# Reshaping an antibody against a Sphingomonas helix-turn-helix protein

The starting design is an antibody Fv whose heavy chain (HC) and light chain (LC) rest on the helices and adjoining loops of a helix-turn-helix domain-containing protein from Sphingomonas.

Target: MPDPITPEEFDALYIARVKALRQLRGMTAGQMSTLLGVPAERYRKYESRTPMPHALMEQFALITGVSVEFLLTGRRVAGKGPYPDVPGPHMIEQWRADRLANGGKSARKHD

Starting design: VH: EVQLVESGGGLVQPGGSLRLSCAASGFTFSKYSMVWVRQAPGKGLEWVAFISYDGDVKYYADTMKGRFTISRDNSKNTLYLQMNSLRAEDTAVYYCTRESSTSLMLDVWGQGTLVTVSS VL: DIQMTQSPSSLSASVGDRVTITCSASSSVYLFYWYQQKPGKSPKPWIYRATNLASGVPSRFSGSGSGTDFTLTISSLQPEDFATYYCQHTSVPSETFGQGTKVEIK

Co-folded model of the target and the binder:
């Protein structure tokens, strides 16, 4: 059984899922920021390092065609699919392994 | 002037294939997502396929699943629709359309090209 | 998939009449549009994001609604408004048009 997802991991997966959902819609970050009514510079942070605030979630979910619950949690419920192929809890072991192996955007010290 | 001009329509037998082309002019084609929409004679509008501005994302209506392929060549300012295994119900005018970069509305439409699938 | 149902399918009206067309979605949509099409012509953008008039659309047109229920209204029908009007939503992975509402001369 994998260790529980930490709050930091929850936010990291959520940030990655926001970006992936926008990309699956075939939109640029600039287009999404315009539709959400936020400055493009602020929106780009929502895809890289800052969780998109709850106040934007309903609108974002409607634009990208997912439920607010799926946007927030990334949980895939058996029999409720299909779900878009985006980061979520089901990928947590691979996500943890990739962060250790790559050292890319995060160092081991962020843990 | 912003223009979209479809070509490649015509008469084809059931089971046959056609490739539709759409020539874009008057705008930076590579910055816009594109859509094919069709309209059977006397009927309403039906979405066919979507392709993102860079070609990386494609979606199809369920009724075209596995039979139609949307593609684009940004160096030639051209959108394509490859139609295979054609059926009588595919008979329609096929419109090339551009998705607005700000409203996401289909803001530019070609005049359409007629595809007739008949024995 | 989200189904779009327009009502009525057709209507007859006189110049000067107030005309209302509705479109109902089977579940909530945000990216919602209206198009006008005249016989033998390509559709024209008419109303975007439910309430915003496209360029060149007369102010007698208005759009309203959100979620699942949307309305196009013509406050005083003019001869050039006789056409078919289509609603549309777009969300990943599907886009759907309503079946159209034909506005005819009474």
């Amino acid at each position: 059984m994998p260790d529980p997802i930490t709050p930091e991991e929850f936010d990291a997966l959520y940030i990655a899922r926001v970006k992936a959902l926008r990309q699956l819609r075939g939109m640029t970050a600039g287009q999404m920021s315009t539709l959400l009514g936020v400055p493009a510079e602020r929106y780009r942070k929502y895809e890289s390092r800052t969780p998109m605030p709850h106040a934007l979630m309903e609108q974002f979910a409607l634009i990208t065609g997912v439920s607010v619950e799926f946007l927030l949690t990334g949980r895939r419920v058996a029999g409720k699919g299909p779900y878009p192929d985006v980061p979520g809890p089901h990928m947590i072991e691979q996500w943890r392994a990739d962060r250790l192996a790559n050292g890319g955007k995060s160092a081991r010290k962020h843990d | 002037e912003v223009q979209l001009v479809e070509s490649g329509g015509g008469l084809v037998q059931p089971g046959g294939s056609l490739r539709l082309s759409c020539a874009a002019s008057g705008f930076t084609f590579s910055k816009y997502s594109m859509v094919w929409v069709r309209q059977a004679p006397g009927k309403g509008l039906e979405w066919v396929a979507f392709i993102s501005y860079d070609g990386d994302v494609k979606y199809y209506a369920d009724t075209m699943k596995g039979r139609f392929t949307i593609s684009r060549d940004n160096s030639k300012n051209t959108l394509y629709l490859q139609m295979n295994s054609l059926r009588a119900e595919d008979t329609a005018v096929y419109y090339c359309t551009r998705e607005s970069s700000t409203s996401l509305m289909l803001d530019v439409w070609g005049q359409g090209t007629l595809v007739t699938v008949s024995s | 998939d989200i189904q779009m149902t327009q009502s009525p399918s057709s209507l007859s009206a006189s110049v000067g009449d107030r005309v209302t067309i509705t479109c109902s979605a089977s579940s909530s949509v945000y990216l919602f549009y209206w198009y006008q099409q005249k016989p033998g012509k390509s559709p024209k953008p008419w109303i975007y994001r439910a309430t915003n008039l496209a360029s060149g659309v007369p102010s007698r047109f208005s759009g309203s609604g959100s979620g699942t229920d949307f309305t196009l209204t013509i406050s005083s029908l003019q001869p050039e408004d006789f056409a078919t009007y289509y609603c549309q939503h777009t969300s990943v992975p599907s886009e759907t048009f309503g079946q159209g509402t034909k506005v005819e001369i009474k």

All structures and binding effects here are computed predictions, and experiments might disagree. Numbering is sequential along each chain, and residues without an HC or LC label belong to the target.

Target Arg25 lies between the chains, forming a salt bridge with HC Glu99, hydrogen bonding to LC Thr90 and touching LC Val92. CDR-H2 follows the target from Leu24 to Thr28. HC Leu104 rests on Met27 and Leu35, while LC Tyr30 and LC Leu31 together cover Leu62 and Ile63.

## Glutamate in place of LC Thr90

Q: What happens when CDR-L3 offers Arg25 a negatively charged glutamate?

A: Predicted binding is reduced, and the parent sequence stays. The hydrogen bond to Arg25 becomes a salt bridge, but LC Leu31 loses contact with Leu35. Since HC Glu99 already pairs with this arginine, another acid may cost more to bury than it returns.

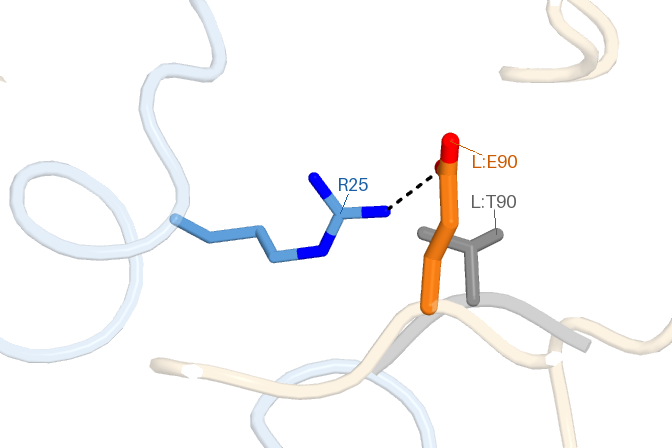
Glutamate in place of LC Thr90 beside Arg25, with the old side chain gray, the new one orange and the target blue. Only one of the repeated predictions is pictured each time, with dashes for its possible hydrogen bonds; only those that persist from model to model count as bonds in the text.

## Methionine in place of HC Phe50, phenylalanine in place of HC Tyr53, methionine in place of LC Ser28

Q: How do these substitutions in CDR-H2 and CDR-L1 fare together?

A: The variant is expected to be a much weaker binder and is dropped. In the parent sequence, HC Phe50 grazes Arg25 and Gly26, HC Tyr53 leans on Thr28, and LC Ser28 brushes Leu62. The variant cannot be placed reliably on the target, so contacts cannot identify the cause.

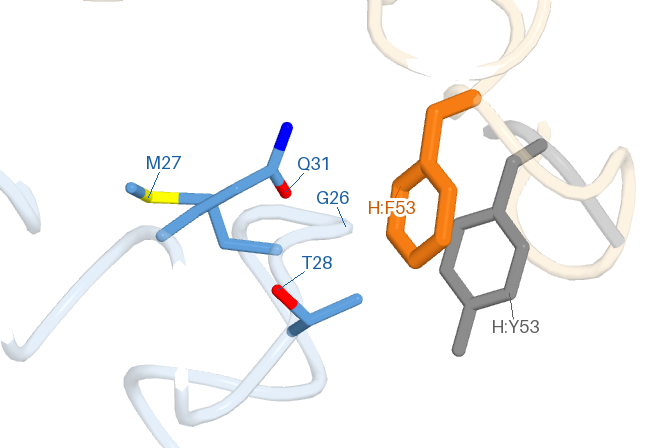
Phenylalanine in place of HC Tyr53, with Gly26, Met27, Thr28 and Gln31.

## Arginine in place of HC Ser52, leucine in place of HC Glu99, phenylalanine in place of LC Leu31

Q: What if CDR-H2 and CDR-L1 gain bulk while CDR-H3 trades an acid for leucine?

A: Predicted binding is sharply reduced, and the parent sequence stands. Originally HC Ser52 touches Gly26, HC Glu99 pairs with Arg25, and LC Leu31 meets Leu35 and Ile63. No dependable arrangement emerges for the variant. Removing the salt bridge is a plausible cause, though crowding by either larger residue could contribute.

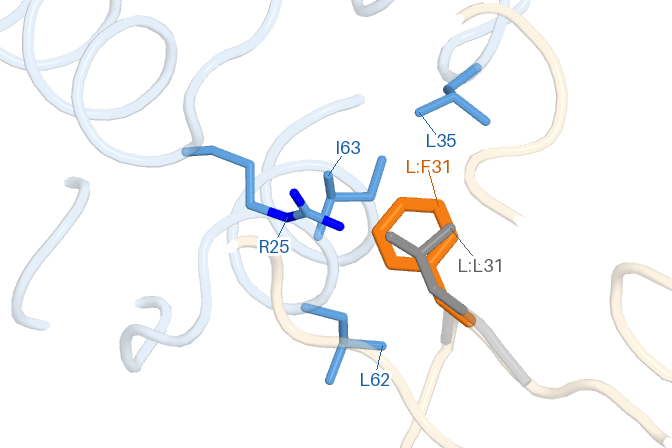
Phenylalanine in place of LC Leu31, overlaid on the parent's pose, with Arg25, Leu35, Leu62 and Ile63.

## Lysine in place of HC Asp56, aspartate in place of HC Ser101, threonine in place of LC Ser91

Q: What comes of altering HC charges while adding a methyl group in CDR-L3?

A: Predicted binding is improved, and this becomes the parent sequence. HC position 56 makes no lasting target contact before or after, and HC Asp101 keeps the backbone hydrogen bond to Gln31. LC Thr91 skims Leu62 and Gly65, where serine also brushed Ile63. These similar contacts do not explain the gain.

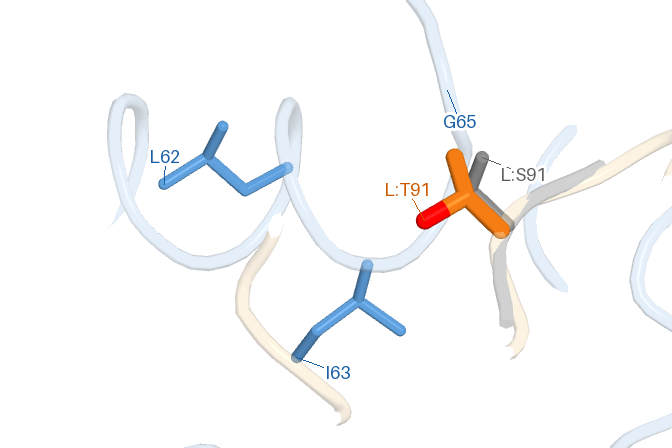
Threonine in place of LC Ser91, with Leu62, Ile63 and Gly65.

## Isoleucine in place of LC Val92

Q: Does a slightly longer branched side chain in CDR-L3 matter?

A: Predicted binding is essentially unchanged, so valine stays. Isoleucine lies against Arg25 just as valine does, finding no new partner.

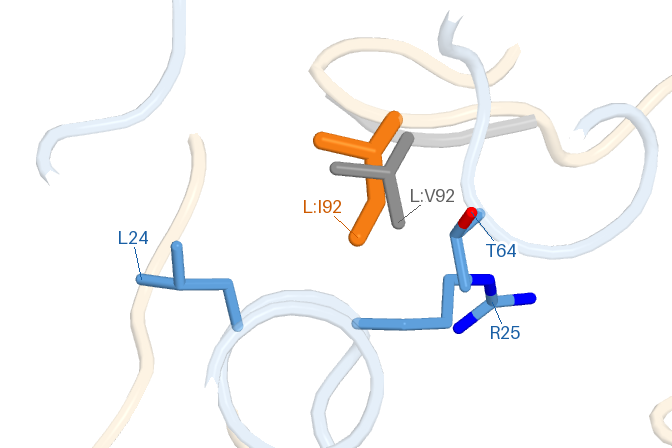
Isoleucine in place of LC Val92, with Leu24, Arg25 and Thr64.

## Phenylalanine in place of LC Val92

Q: What about an aromatic ring at the same position?

A: The variant is expected to bind about as well as the parent sequence and is not adopted. The ring reaches beyond Arg25 to Leu24 and Thr64, but HC Asp101 loses its backbone hydrogen bond to Gln31. The effects may cancel.

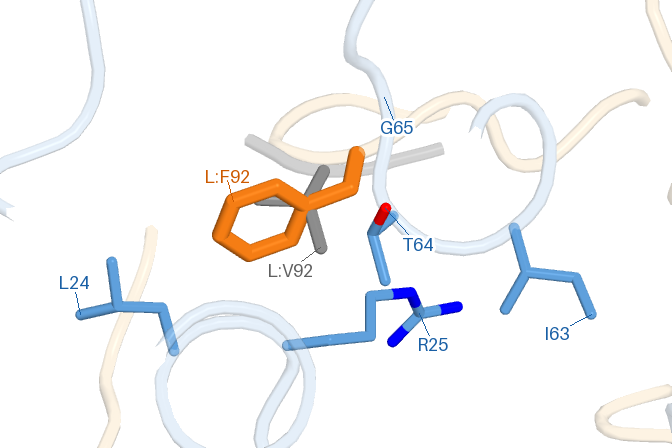
Phenylalanine in place of LC Val92, with Leu24, Arg25 and Ile63 through Gly65.

## Tyrosine in place of HC Leu104

Q: How does a large aromatic residue fare at this CDR-H3 position?

A: A much weaker binder is predicted, so leucine is retained. Leucine nestles against Met27 and Leu35, whereas the variant has no trustworthy placement. Tyrosine may be too bulky for this nonpolar patch.

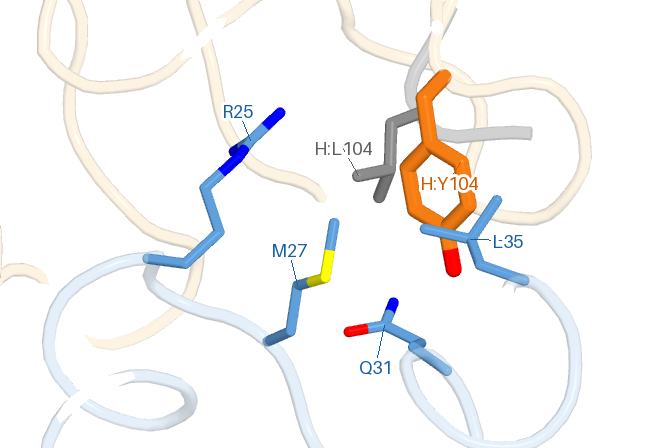
Tyrosine in place of HC Leu104, with Arg25, Met27, Gln31 and Leu35.

## Asparagine in place of HC Leu104

Q: And a polar residue closer to leucine's size?

A: Predicted binding is again greatly reduced, and leucine stays. No convincing complex replaces the one in which leucine meets Met27 and Leu35. An amide is costly to bury against such side chains, which suggests that hydrophobicity matters here alongside shape.

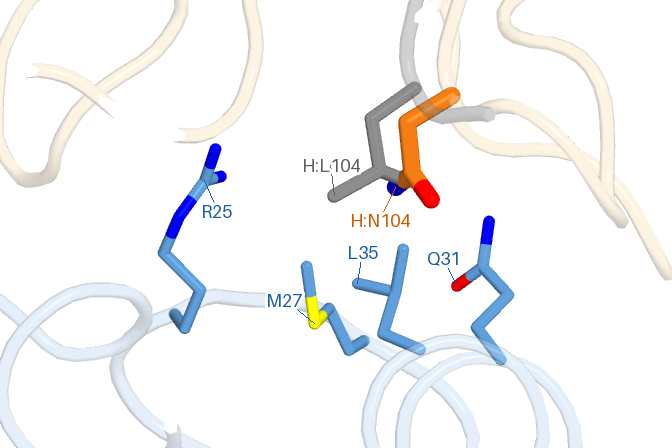
Asparagine in place of HC Leu104, with Arg25, Met27, Gln31 and Leu35.

## Glutamate in place of LC Thr90, isoleucine in place of LC Val92, glutamine in place of LC Glu95

Q: What if the negative charge moves along CDR-L3, with isoleucine added nearby?

A: This variant is expected to be a weaker binder and is set aside. LC Glu90 turns the Arg25 hydrogen bond into a salt bridge, LC Ile92 touches Thr64 as well as Arg25, and LC position 95 still has no steady partner. LC Tyr30 loses its hydrogen bond to Gln59. The new glutamate is the likeliest cause, given its effect alone.

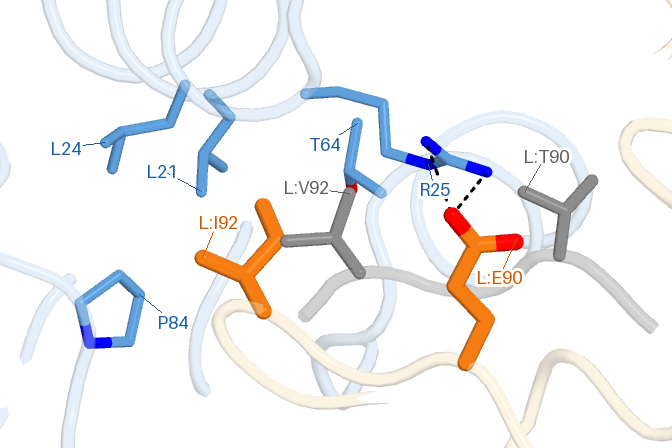
Isoleucine in place of LC Val92 and glutamate in place of LC Thr90, with Leu24, Arg25 and Thr64.

## Isoleucine in place of LC Val92, glycine in place of LC Pro93

Q: What happens when the isoleucine has glycine as its neighbour?

A: The variant is expected to be a stronger binder and becomes the parent sequence. LC Ile92 extends from Arg25 to Leu21, Leu24 and Thr64. LC Thr91 gains hydrogen bonds to the backbone of Ile63 and Thr64, and LC Thr90 settles against Arg25.

Neither proline nor glycine steadily touches the target. Since isoleucine alone is neutral, glycine probably acts indirectly, freeing the loop to fit more closely.

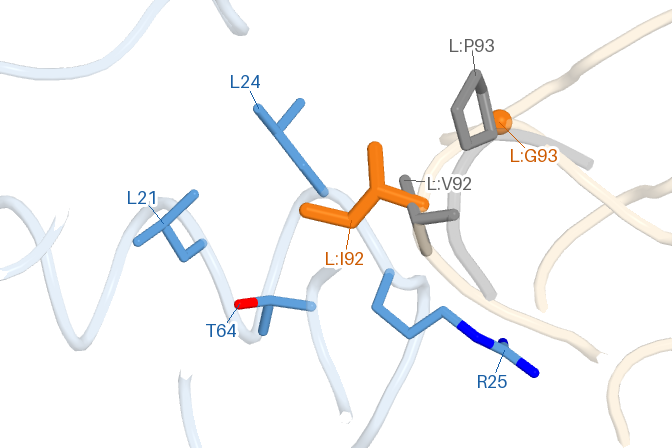
Isoleucine in place of LC Val92 and glycine in place of LC Pro93, with Leu21, Leu24, Arg25 and Thr64.

## Glutamate in place of LC Thr90, in the altered loop

Q: How does glutamate behave now that CDR-L3 has changed?

A: Predicted binding is greatly reduced, and threonine stays. Threonine both hydrogen bonds to Arg25 and lies against it, but glutamate hardly reaches it. The bonds from LC Thr91 to Ile63 and Thr64 disappear, as does that from HC Asp101 to Gln31. The closer-fitting loop may have less room for a long, charged residue.

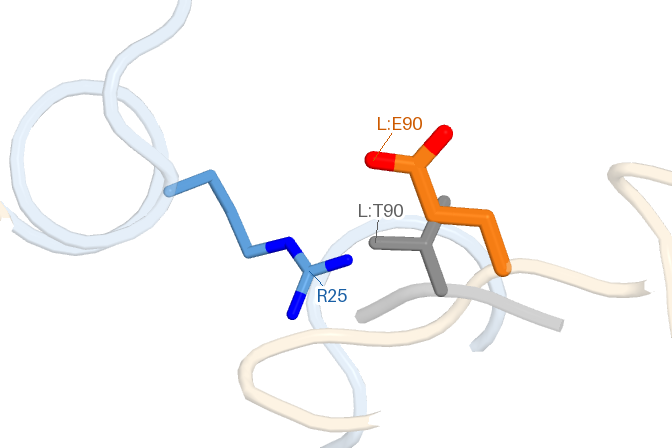
Glutamate in place of LC Thr90, with Arg25.

## Asparagine in place of HC Thr102, proline in place of HC Leu104

Q: What do an amide and a rigid ring do in CDR-H3?

A: A weaker binder is expected, and neither substitution is kept. HC Asn102 brushes Thr34 as well as Leu35, proline preserves leucine's contacts with Met27 and Leu35, and HC Ser100 gains a backbone hydrogen bond to Gln31. The contacts leave the decline unexplained, although proline might strain the loop.

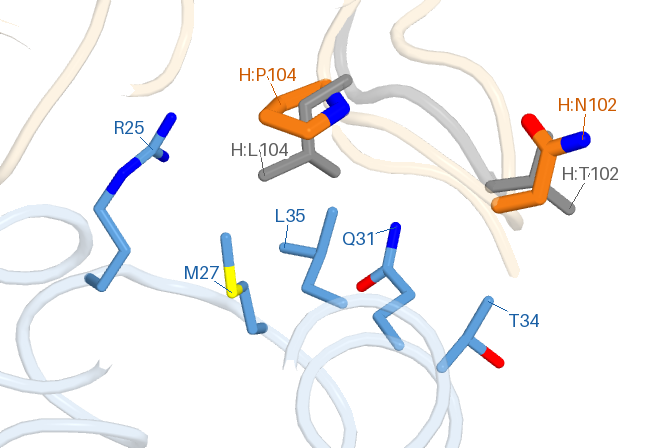
Proline in place of HC Leu104 and asparagine in place of HC Thr102, with Met27, Gln31, Thr34 and Leu35.

## Serine in place of HC Tyr53

Q: What follows when a CDR-H2 ring gives way to a small polar side chain?

A: Predicted binding is improved, giving a new parent sequence. Tyrosine rests on Gly26 and Thr28, while serine only grazes these and Gln31, and the antibody shifts. HC Lys31 gains a backbone hydrogen bond to target Gln31, HC Leu104 reaches Ile63, and LC Tyr30 meets Gly65.

Hydrogen bonds are lost from HC Ser33 to Gly26, HC Asp101 to Gln31 and LC Tyr30 to Gln59. Removing the ring may allow an overall fit that outweighs these losses.

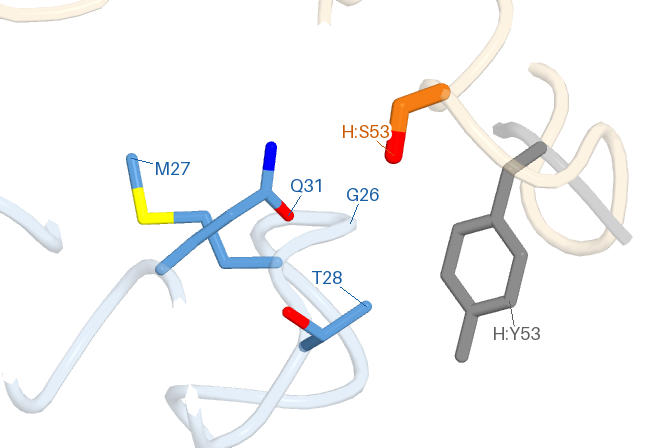
Serine in place of HC Tyr53, with Gly26, Met27, Thr28 and Gln31.

## Histidine in place of HC Ser53, tryptophan in place of HC Glu99, isoleucine in place of LC Thr91

Q: How does the interface respond to larger residues across CDR-H2, CDR-H3 and CDR-L3?

A: Predicted binding falls steeply, and the parent sequence is retained. The antibody shifts, with histidine touching Met27 and Thr28 and bonding to the Gly26 backbone. Tryptophan lies against Arg25 and Met27 but cannot form the salt bridge, and isoleucine loses threonine's hydrogen bond, which in the parent now goes to the Gly65 backbone. The new contacts probably fail to repay these polar losses, though no substitution is isolated.

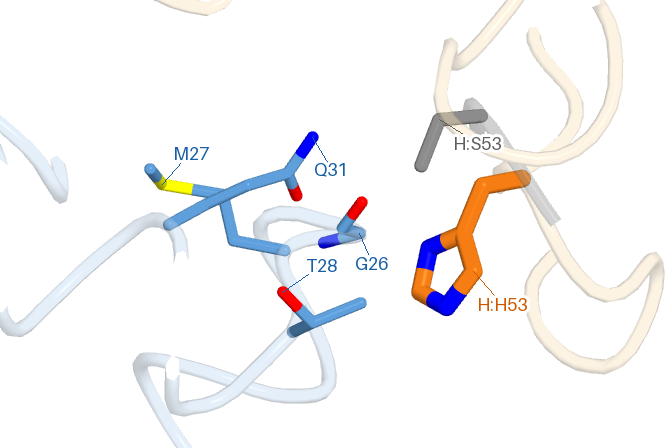
Histidine in place of HC Ser53, with Gly26, Met27, Thr28 and Gln31.

## Methionine in place of HC Leu104, phenylalanine in place of LC Ile92

Q: What if both positions stay hydrophobic but change shape?

A: The variant is expected to be a far weaker binder and is dropped. Methionine keeps Met27 and Leu35 but loses Ile63, while phenylalanine keeps Leu24, Arg25 and Thr64 but loses Pro84. Phenylalanine's earlier neutrality casts suspicion on methionine, but the surroundings have since changed, so either could be responsible.

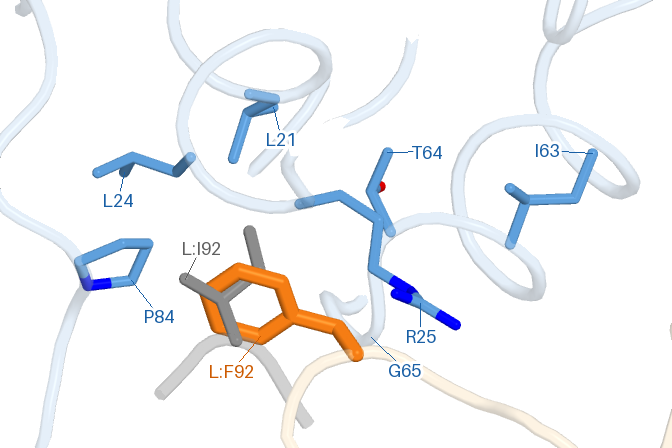
Phenylalanine in place of LC Ile92, with Leu24, Arg25, Thr64 and Pro84.

## The resulting design and what the target favors

Best design overall: VH: EVQLVESGGGLVQPGGSLRLSCAASGFTFSKYSMVWVRQAPGKGLEWVAFISSDGKVKYYADTMKGRFTISRDNSKNTLYLQMNSLRAEDTAVYYCTRESDTSLMLDVWGQGTLVTVSS VL: DIQMTQSPSSLSASVGDRVTITCSASSSVYLFYWYQQKPGKSPKPWIYRATNLASGVPSRFSGSGSGTDFTLTISSLQPEDFATYYCQHTTIGSETFGQGTKVEIK

This design is expected to be a much stronger binder than the start, and its interface is modelled with confidence. It carries Ser53, Lys56 and Asp101 on the HC, and Thr91, Ile92 and Gly93 on the LC.

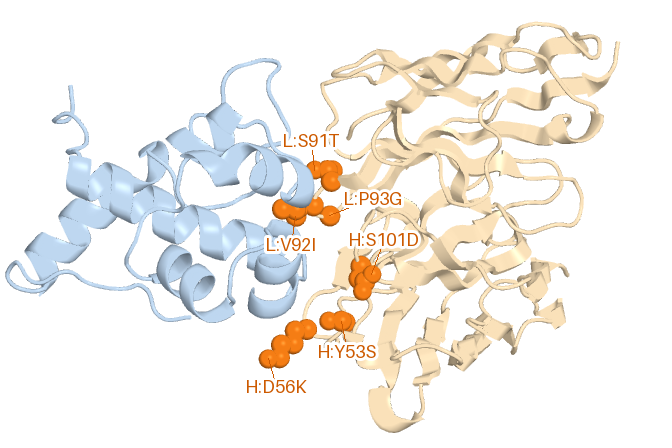
The final complex, with the target pale blue, the binder pale orange and side chains that differ from the start as orange spheres.

The predictions favor an acid at HC Glu99 to pair with Arg25, and a branched hydrophobic residue, HC Leu104, against Met27, Leu35 and Ile63. In CDR-L3 they favor LC Thr91 bonding to the target backbone and LC Ile92 against Leu24, Arg25, Thr64 and Pro84, with flexible LC Gly93 alongside. Small HC Ser53 is preferred to tyrosine. LC Tyr30 and LC Leu31 cover the Leu62 region, HC Ser52 and HC Val57 meet Gly26, and HC Tyr59 bonds to the Leu24 backbone, although none of these is varied alone.

The predictions argue against glutamate at LC position 90 and against tyrosine or asparagine at HC position 104. Less certainly, since other substitutions accompany them, they also disfavor proline or methionine at HC position 104 and any trade of the Arg25 salt bridge for hydrophobic bulk.